# Mutating a minibinder against HupF

A leucine in a loop of HupF, a hydrogenase assembly protein from Actinomycetes, is the landmark of this binding site: the third helix of a 74-residue minibinder gathers both charged and nonpolar side chains around it.

Target: MTGDDCHDVCVTCSDVAIPVRVLRLLDDGLAVVETESGPEEISVALVDAQPGDIVLVHAKEAIAVTRGQNHDRDK

Starting binder: SMRELEAYLELLRKEYGPTIVIIIYSAIEQGFRPEEFSSPRDFVHYVARVELDKLRKLGRDSPVARLLEAVLAN

The two are predicted to dock like this:
């Protein structure tokens, strides 16, 4: 159990998906997300993300979208 | 069957980690339908090819692209 320095979690070195909020979409399948370290640019090419969504990120790639709270359902 | 898909995904999780499983379940939520395929492997390979092509069109090398390539080779 060495290395309990949890600063700078290496997204490319870890098979852990981290939830982050999408701030805005960019061109070319990119987006700005809010992280603990501030805004970051990631790829959203694999998902249909919108501003305000929470996405799971691995290695700077969004691999899933989690739904935000939305109780207003139109059927 | 979904039981067969779940068993196959557990094999992939053990071999490649949980990221591939998350990608596959996210694809199902987006409308990919595993019942249209004759086996779980065929479904997973189809999804992996589709997702890898998206990353390739961006011209970006990434650990997720490497993961999808590894799945397709198996």
């Amino acid at each position: 159990m060495t290395g309990d320095d949890c600063h700078d979690v290496c997204v490319t070195c870890s098979d852990v998906a981290i939830p982050v909020r999408v701030l805005r979409l960019l061109d070319d399948g990119l987006a700005v997300v809010e992280t603990e370290s501030g805004p970051e640019e990631i790829s959203v090419a694999l998902v249909d993300a919108q501003p305000g969504d929470i996405v799971l990120v691995h290695a700077k790639e969004a691999i899933a979208v989690t739904r935000g709270q939305n109780h207003d359902r139109d059927k | 069957s979904m039981r067969e898909l779940e068993a196959y995904l557990e094999l992939l999780r053990k071999e490649y980690g949980p990221t591939i499983v998350i990608i596959i379940y996210s694809a199902i939520e987006q409308g990919f339908r595993p019942e249209e395929f004759s086996s779980p492997r065929d479904f997973v390979h189809y999804v992996a090819r589709v997702e890898l092509d998206k990353l390739r069109k961006l011209g970006r090398d990434s650990p997720v692209a490497r993961l999808l390539e590894a799945v397709l080779a198996n």

That leucine is target L46, and the binder meets it with E51, K54 and L55. Along binder helix 2, T19, I22 and I23 rest against target I63, while P18 meets target D15 and S26 meets target A64. Further along the binder, L58, R60, P63 and V64 touch target D28, L30, A59 and E61, respectively.

All structures and outcomes here come from computational prediction and evaluation of the interface, with nothing measured. Each round makes one mutation in the reference, meaning the best binder so far.

## Round 1: K54→S

With K54→S, the modelled interface deteriorates sharply. The lysine on helix 3 lies against target L46, whereas serine only grazes target A45. Lysine's long hydrocarbon stem may provide cover that serine is too short to supply. Binder T19 also switches its hydrogen bond from target D15 to target H58.

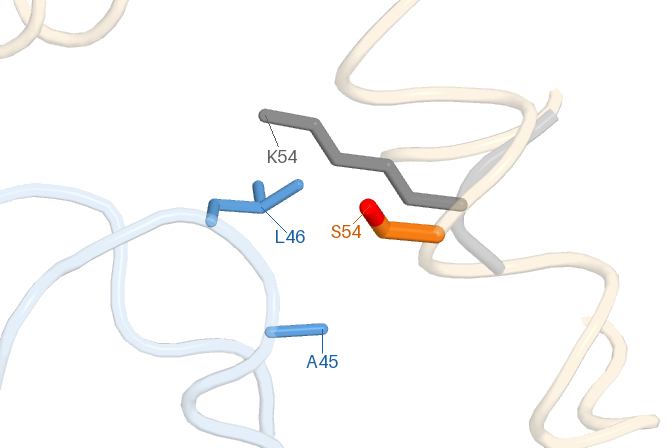
K54→S beside target A45 and L46, with the old side chain gray, the new one orange and target residues blue. Dashes in these pictures mark polar contacts in a single prediction; the text counts only contacts that most of the models share.

## Round 2: V64→L

The modelled interface deteriorates badly with V64→L on helix 4. Leucine touches target E61 just as valine does, but binder P18 and T19 lose their contacts with target D15, and T19 bonds to target H58 instead. The larger side chain may nudge the binder out of position.

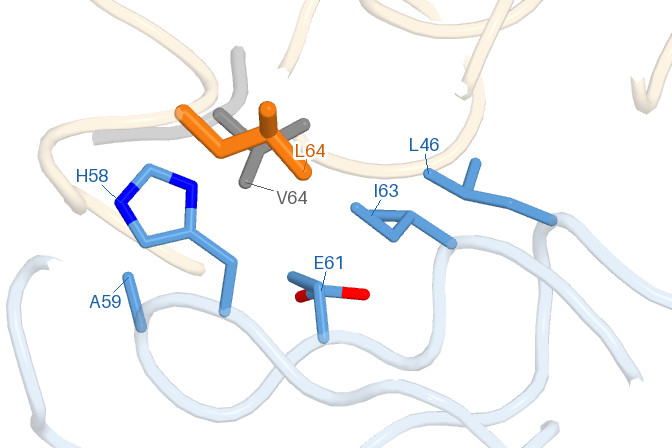
V64→L among target L46, H58, A59, E61 and I63.

## Round 3: I23→K

I23→K causes a large deterioration in the modelled interface. The helix 2 isoleucine sits against target I63, and the lysine variant cannot be placed reliably on the target. A likely reason is the cost of bringing a charge into a nonpolar contact.

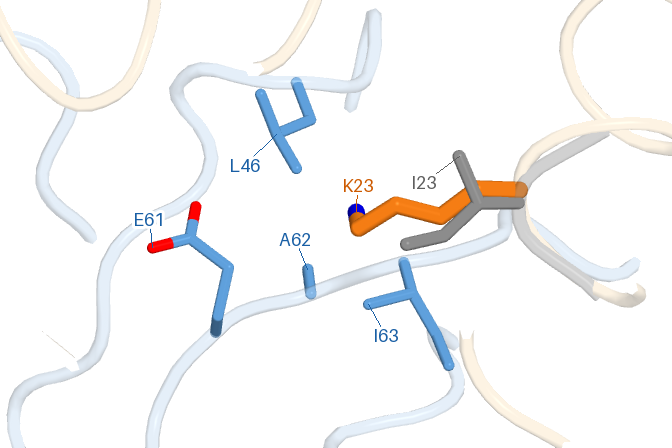
I23→K overlaid on the reference pose, near target L46, E61 and I63.

## Round 4: Y16→K

Y16→K leaves the modelled interface essentially unchanged, so the reference keeps tyrosine. This helix 1 residue only brushes target D15, and lysine finds no consistent partner, suggesting there is little here to lose.

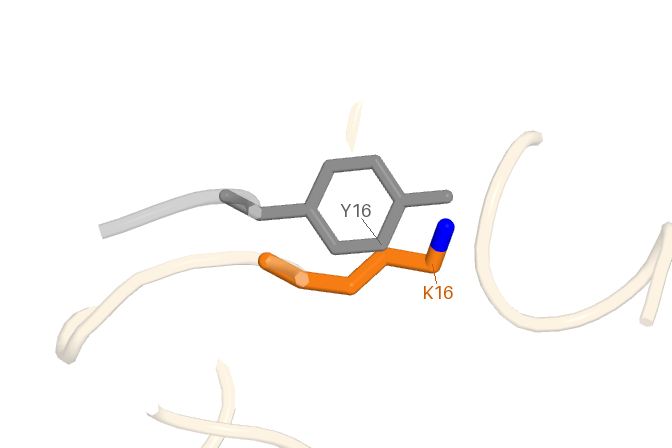
Y16→K, with no target residue near enough to be drawn.

## Round 5: R60→T

After R60→T, the modelled interface deteriorates severely. Arginine reaches from a binder loop to target L30, while the threonine variant has no dependable predicted placement. The short, branched side chain probably cannot span the same gap, and it also gives up the positive charge.

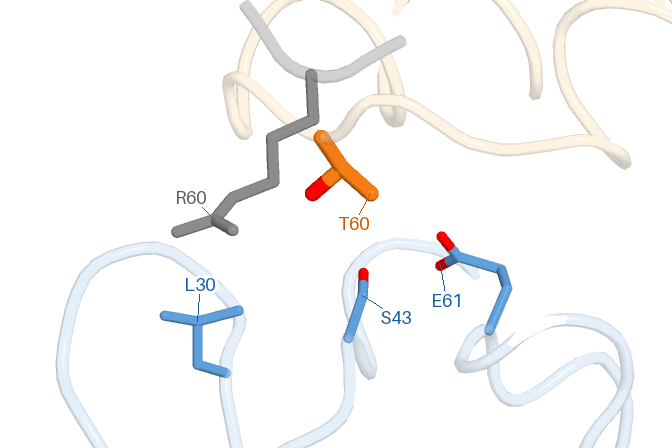
R60→T superimposed on the reference pose, with target L30, S43 and E61.

## Round 6: K54→I

K54→I makes the modelled interface deteriorate steeply. Lysine's contact with target L46 gives way to an uncertain binding arrangement. Since both serine and isoleucine fare poorly, lysine's reach, flexibility or charge may matter more than simple hydrophobicity.

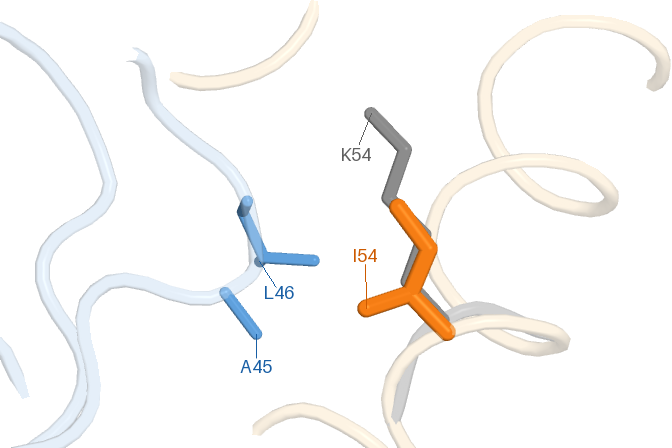
K54→I laid onto the reference pose beside target A45 and L46.

## Round 7: L55→V

The modelled interface deteriorates greatly with L55→V. Leucine on helix 3 nestles against target L46, but with valine the prediction settles on no clear pose. Valine is shorter and less favorable in a helix, and either property could undermine this contact.

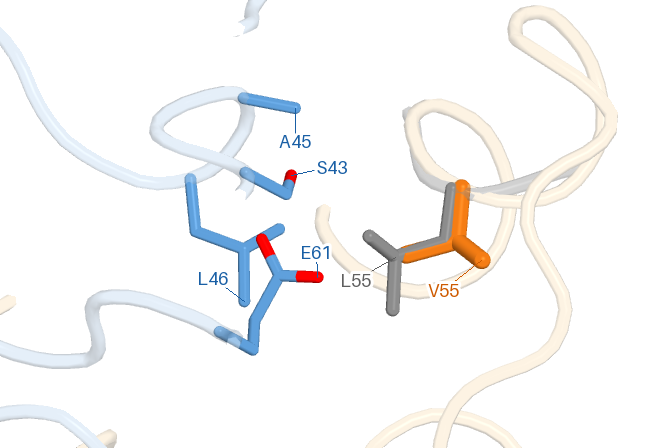
L55→V overlaid on the reference pose, near target S43, A45, L46 and E61.

## Round 8: L55→F

With L55→F the modelled interface deteriorates, though less than with valine. Phenylalanine keeps the contact with target L46 and adds target E61, but binder P18 and T19 let go of target D15 as T19 bonds to target H58. With both a smaller and a larger residue falling short, leucine's shape seems to fit best.

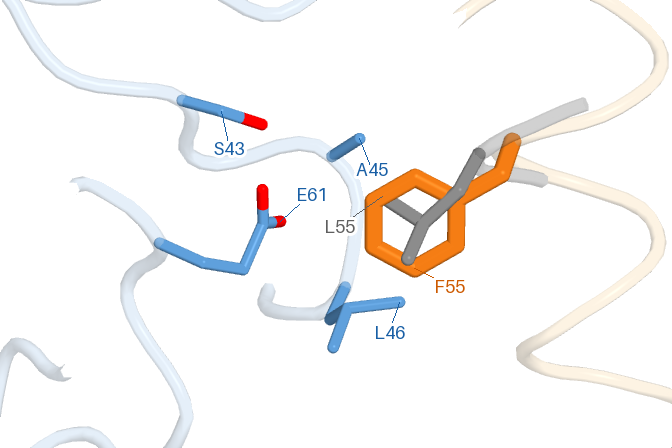
L55→F beside target S43, A45, L46 and E61.

## Round 9: I22→F

The modelled interface holds about level after I22→F, which is not kept. The ring preserves the helix 2 contact with target I63 and extends to target L56. Binder P18 and T19 again release target D15, with T19 bonding to target H58, so that rearrangement does not by itself signal a poorer design.

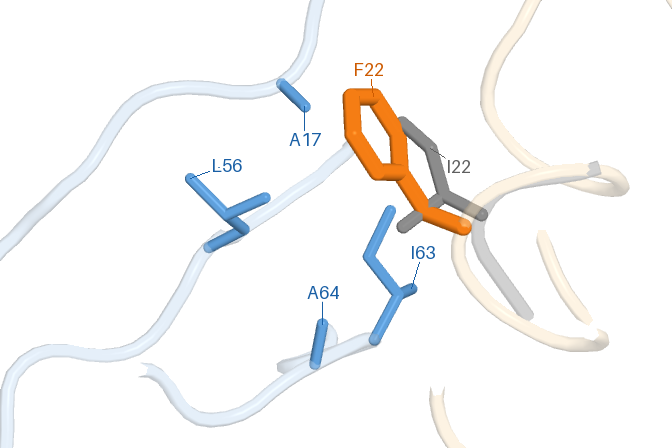
I22→F among target A17, L56, I63 and A64.

## Round 10: R60→F

R60→F brings a major deterioration in the modelled interface. Without the arginine that lies against target L30, the binder has no trustworthy placement. Bulk is apparently no substitute: together with threonine, this points to a need for arginine's flexible length or charged tip.

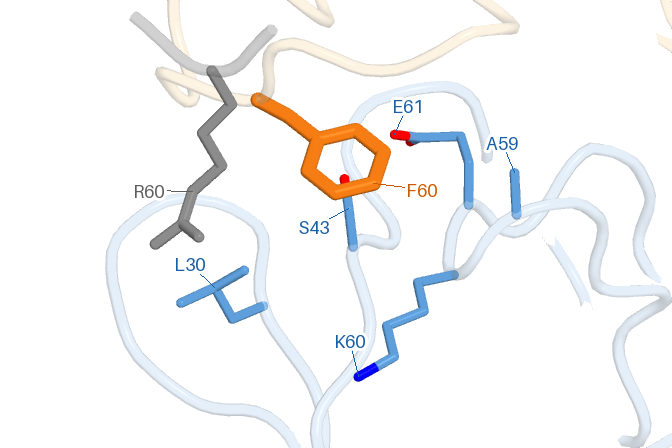
R60→F superimposed on the reference pose, near target L30, S43 and E61.

## Round 11: I22→S

I22→S makes little difference to the modelled interface, and isoleucine stays. Serine still touches target I63, and the contacts around target D15 and H58 shift as they do with I22→F. Position 22 accepts both small polar and large aromatic residues, so its contact probably contributes little.

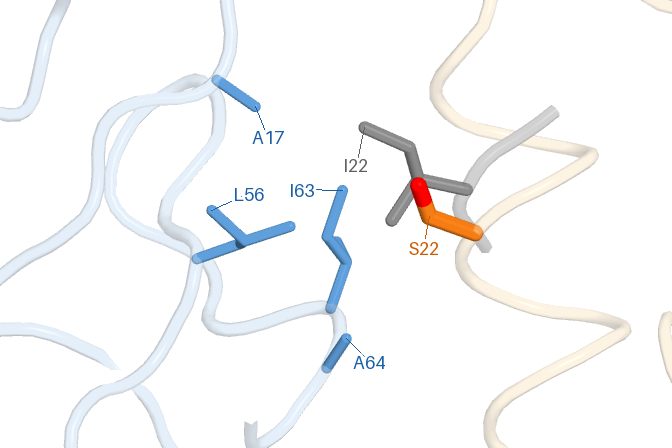
I22→S with target A17, L56, I63 and A64.

## Round 12: E29→N

With E29→N, the modelled interface stays much the same. Neither glutamate nor asparagine makes a lasting target contact from this spot on helix 2. The starting design remains the reference.

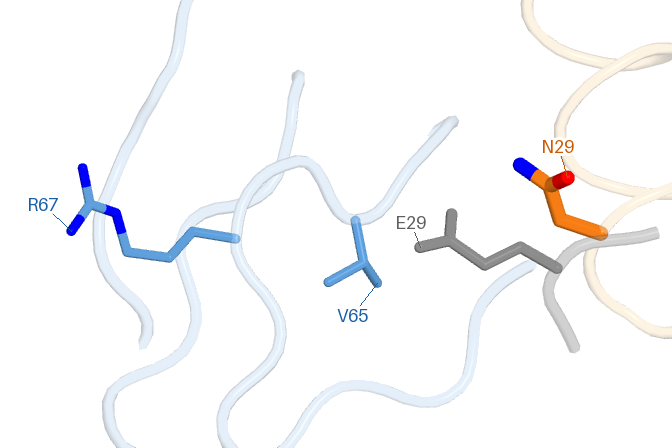
E29→N near target V65 and R67.

## Round 13: T19→I

The modelled interface improves with T19→I, and this variant becomes the reference. On helix 2, threonine hydrogen-bonds to target D15 and leans on target H58 and I63. Isoleucine gives up the bond but fits against each of those residues.

Both side chains branch at the beta carbon, so the mutation keeps a similar shape while adding nonpolar surface. That extra packing plausibly outweighs a hydrogen bond that has to compete with water and that changes partners in several earlier variants.

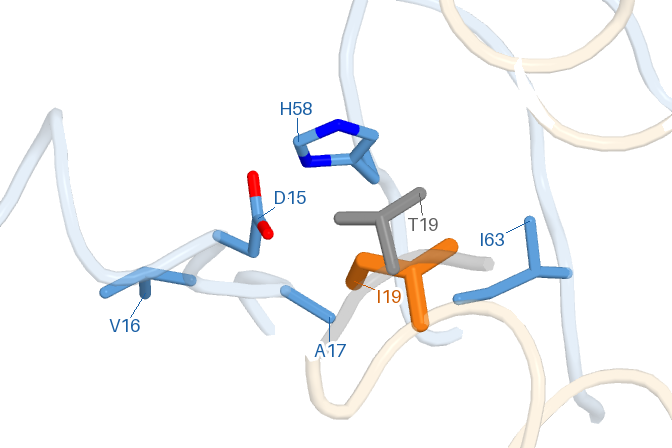
T19→I among target D15, V16, A17, H58 and I63.

## Round 14: L58→R

Adding L58→R to the new reference makes the modelled interface deteriorate drastically. Leucine on helix 3 rests against target D28, so a salt bridge might seem within reach, yet the arginine variant has no reliable pose. A nearby acid does not guarantee the room or geometry that arginine needs.

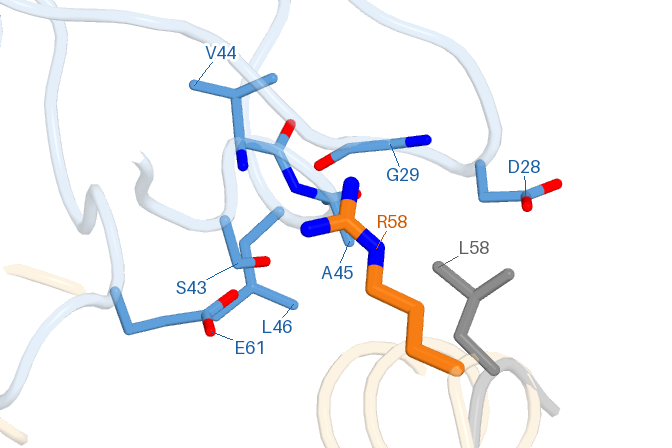
L58→R laid onto the reference pose, near target D28, G29, S43 and L46.

## Round 15: Q30→I

A steep deterioration of the modelled interface follows Q30→I. In the current reference, this helix 2 glutamine hydrogen-bonds to the backbone of target L46. Isoleucine's side chain cannot make that bond, which may be why the variant's placement becomes uncertain.

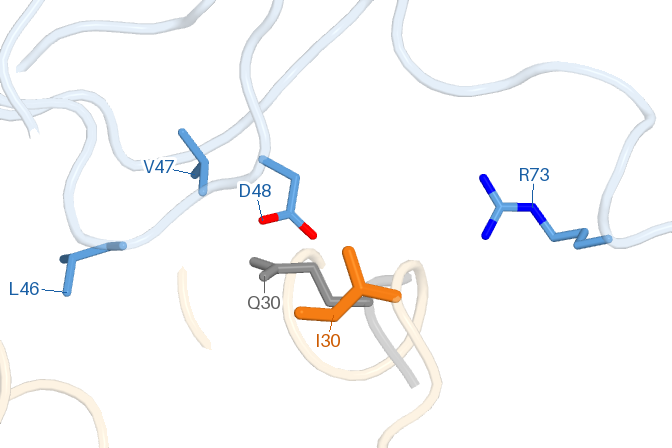
Q30→I overlaid on the reference pose, with target L46, V47, D48 and R73.

## Round 16: E29→W

The modelled interface deteriorates heavily with E29→W. Glutamate has no stable target contact to lose, so the contacts do not explain why the variant lacks a clear pose. Tryptophan's bulk is one possibility, given that asparagine is tolerated in the starting design.

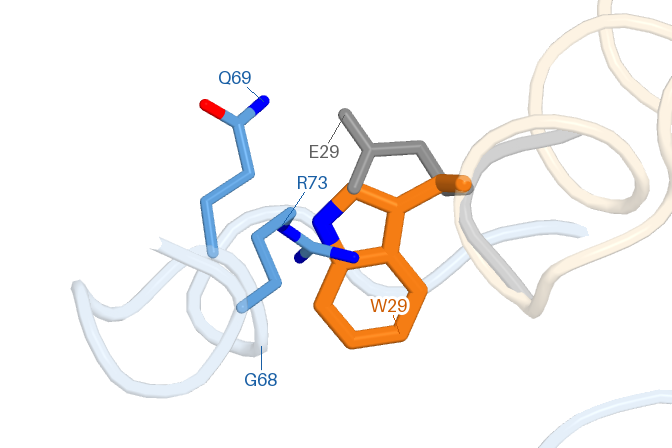
E29→W superimposed on the reference pose, near target G68, Q69 and R73.

## Round 17: Q30→M

With Q30→M, the modelled interface deteriorates sharply. The binder again cannot be positioned with confidence. Methionine roughly matches glutamine in length and flexibility but lacks its amide, strengthening the inference that the hydrogen bond to the target L46 backbone is what matters.

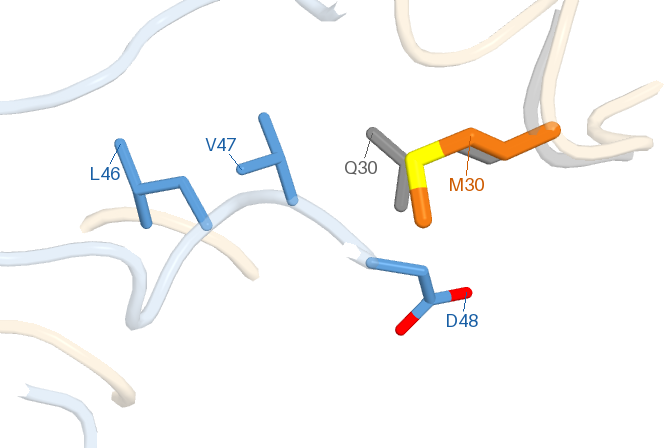
Q30→M laid onto the reference pose beside target L46, V47 and D48.

## Round 18: E51→F

E51→F improves the modelled interface and joins T19→I in the reference. Both glutamate and phenylalanine lie against target L46 from helix 3, so the partner stays the same while the chemistry changes. An aromatic ring probably suits the leucine better, offering a broad nonpolar face with no carboxylate to keep hydrated.

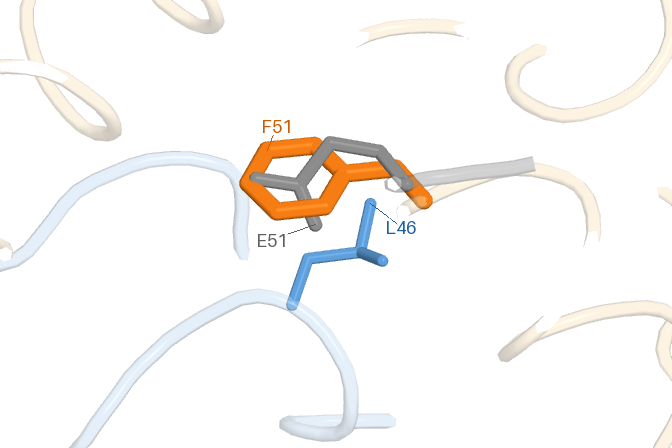
E51→F against target L46.

## The resulting design: T19→I + E51→F

The best design overall is: SMRELEAYLELLRKEYGPIIVIIIYSAIEQGFRPEEFSSPRDFVHYVARVFLDKLRKLGRDSPVARLLEAVLAN

Its modelled interface improves greatly over the start and is predicted with confidence. Alongside the packing of I19 and F51, binder S26, Q30 and R60 hydrogen-bond to the target backbone at I63, L46 and D28, respectively. Binder R60 also bonds to target S43, which may help explain why threonine and phenylalanine replace it so poorly.

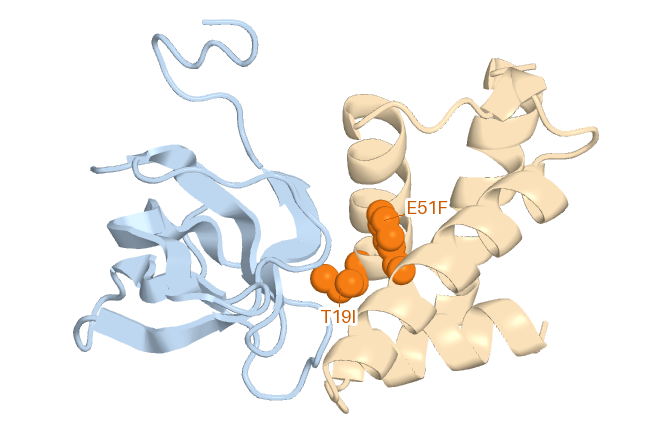
The whole final complex, with the target pale blue, the binder pale orange and the side chains from T19→I + E51→F as orange spheres.

## What HupF wants from a binder

The predictions favor nonpolar cover over target L46 and I63. On the binder, that means F51 and L55 against the leucine, with I19 and I23 against the isoleucine. Shape appears to matter too: leucine beats valine and phenylalanine at position 55, and valine beats leucine at 64.

Around that packing, the models favor long polar side chains that can hydrogen-bond to the target backbone, particularly binder Q30 and R60. They also prefer lysine at 54 to either replacement tried, although it is not among the final design's main contacts.

The mutations to avoid, according to the predictions, are a positive charge at binder 23 or 58, a nonpolar residue at 30, loss of the arginine at 60 and tryptophan at 29. Binder positions 16 and 22 tolerate the replacements tried, with no clear gain in predicted binding.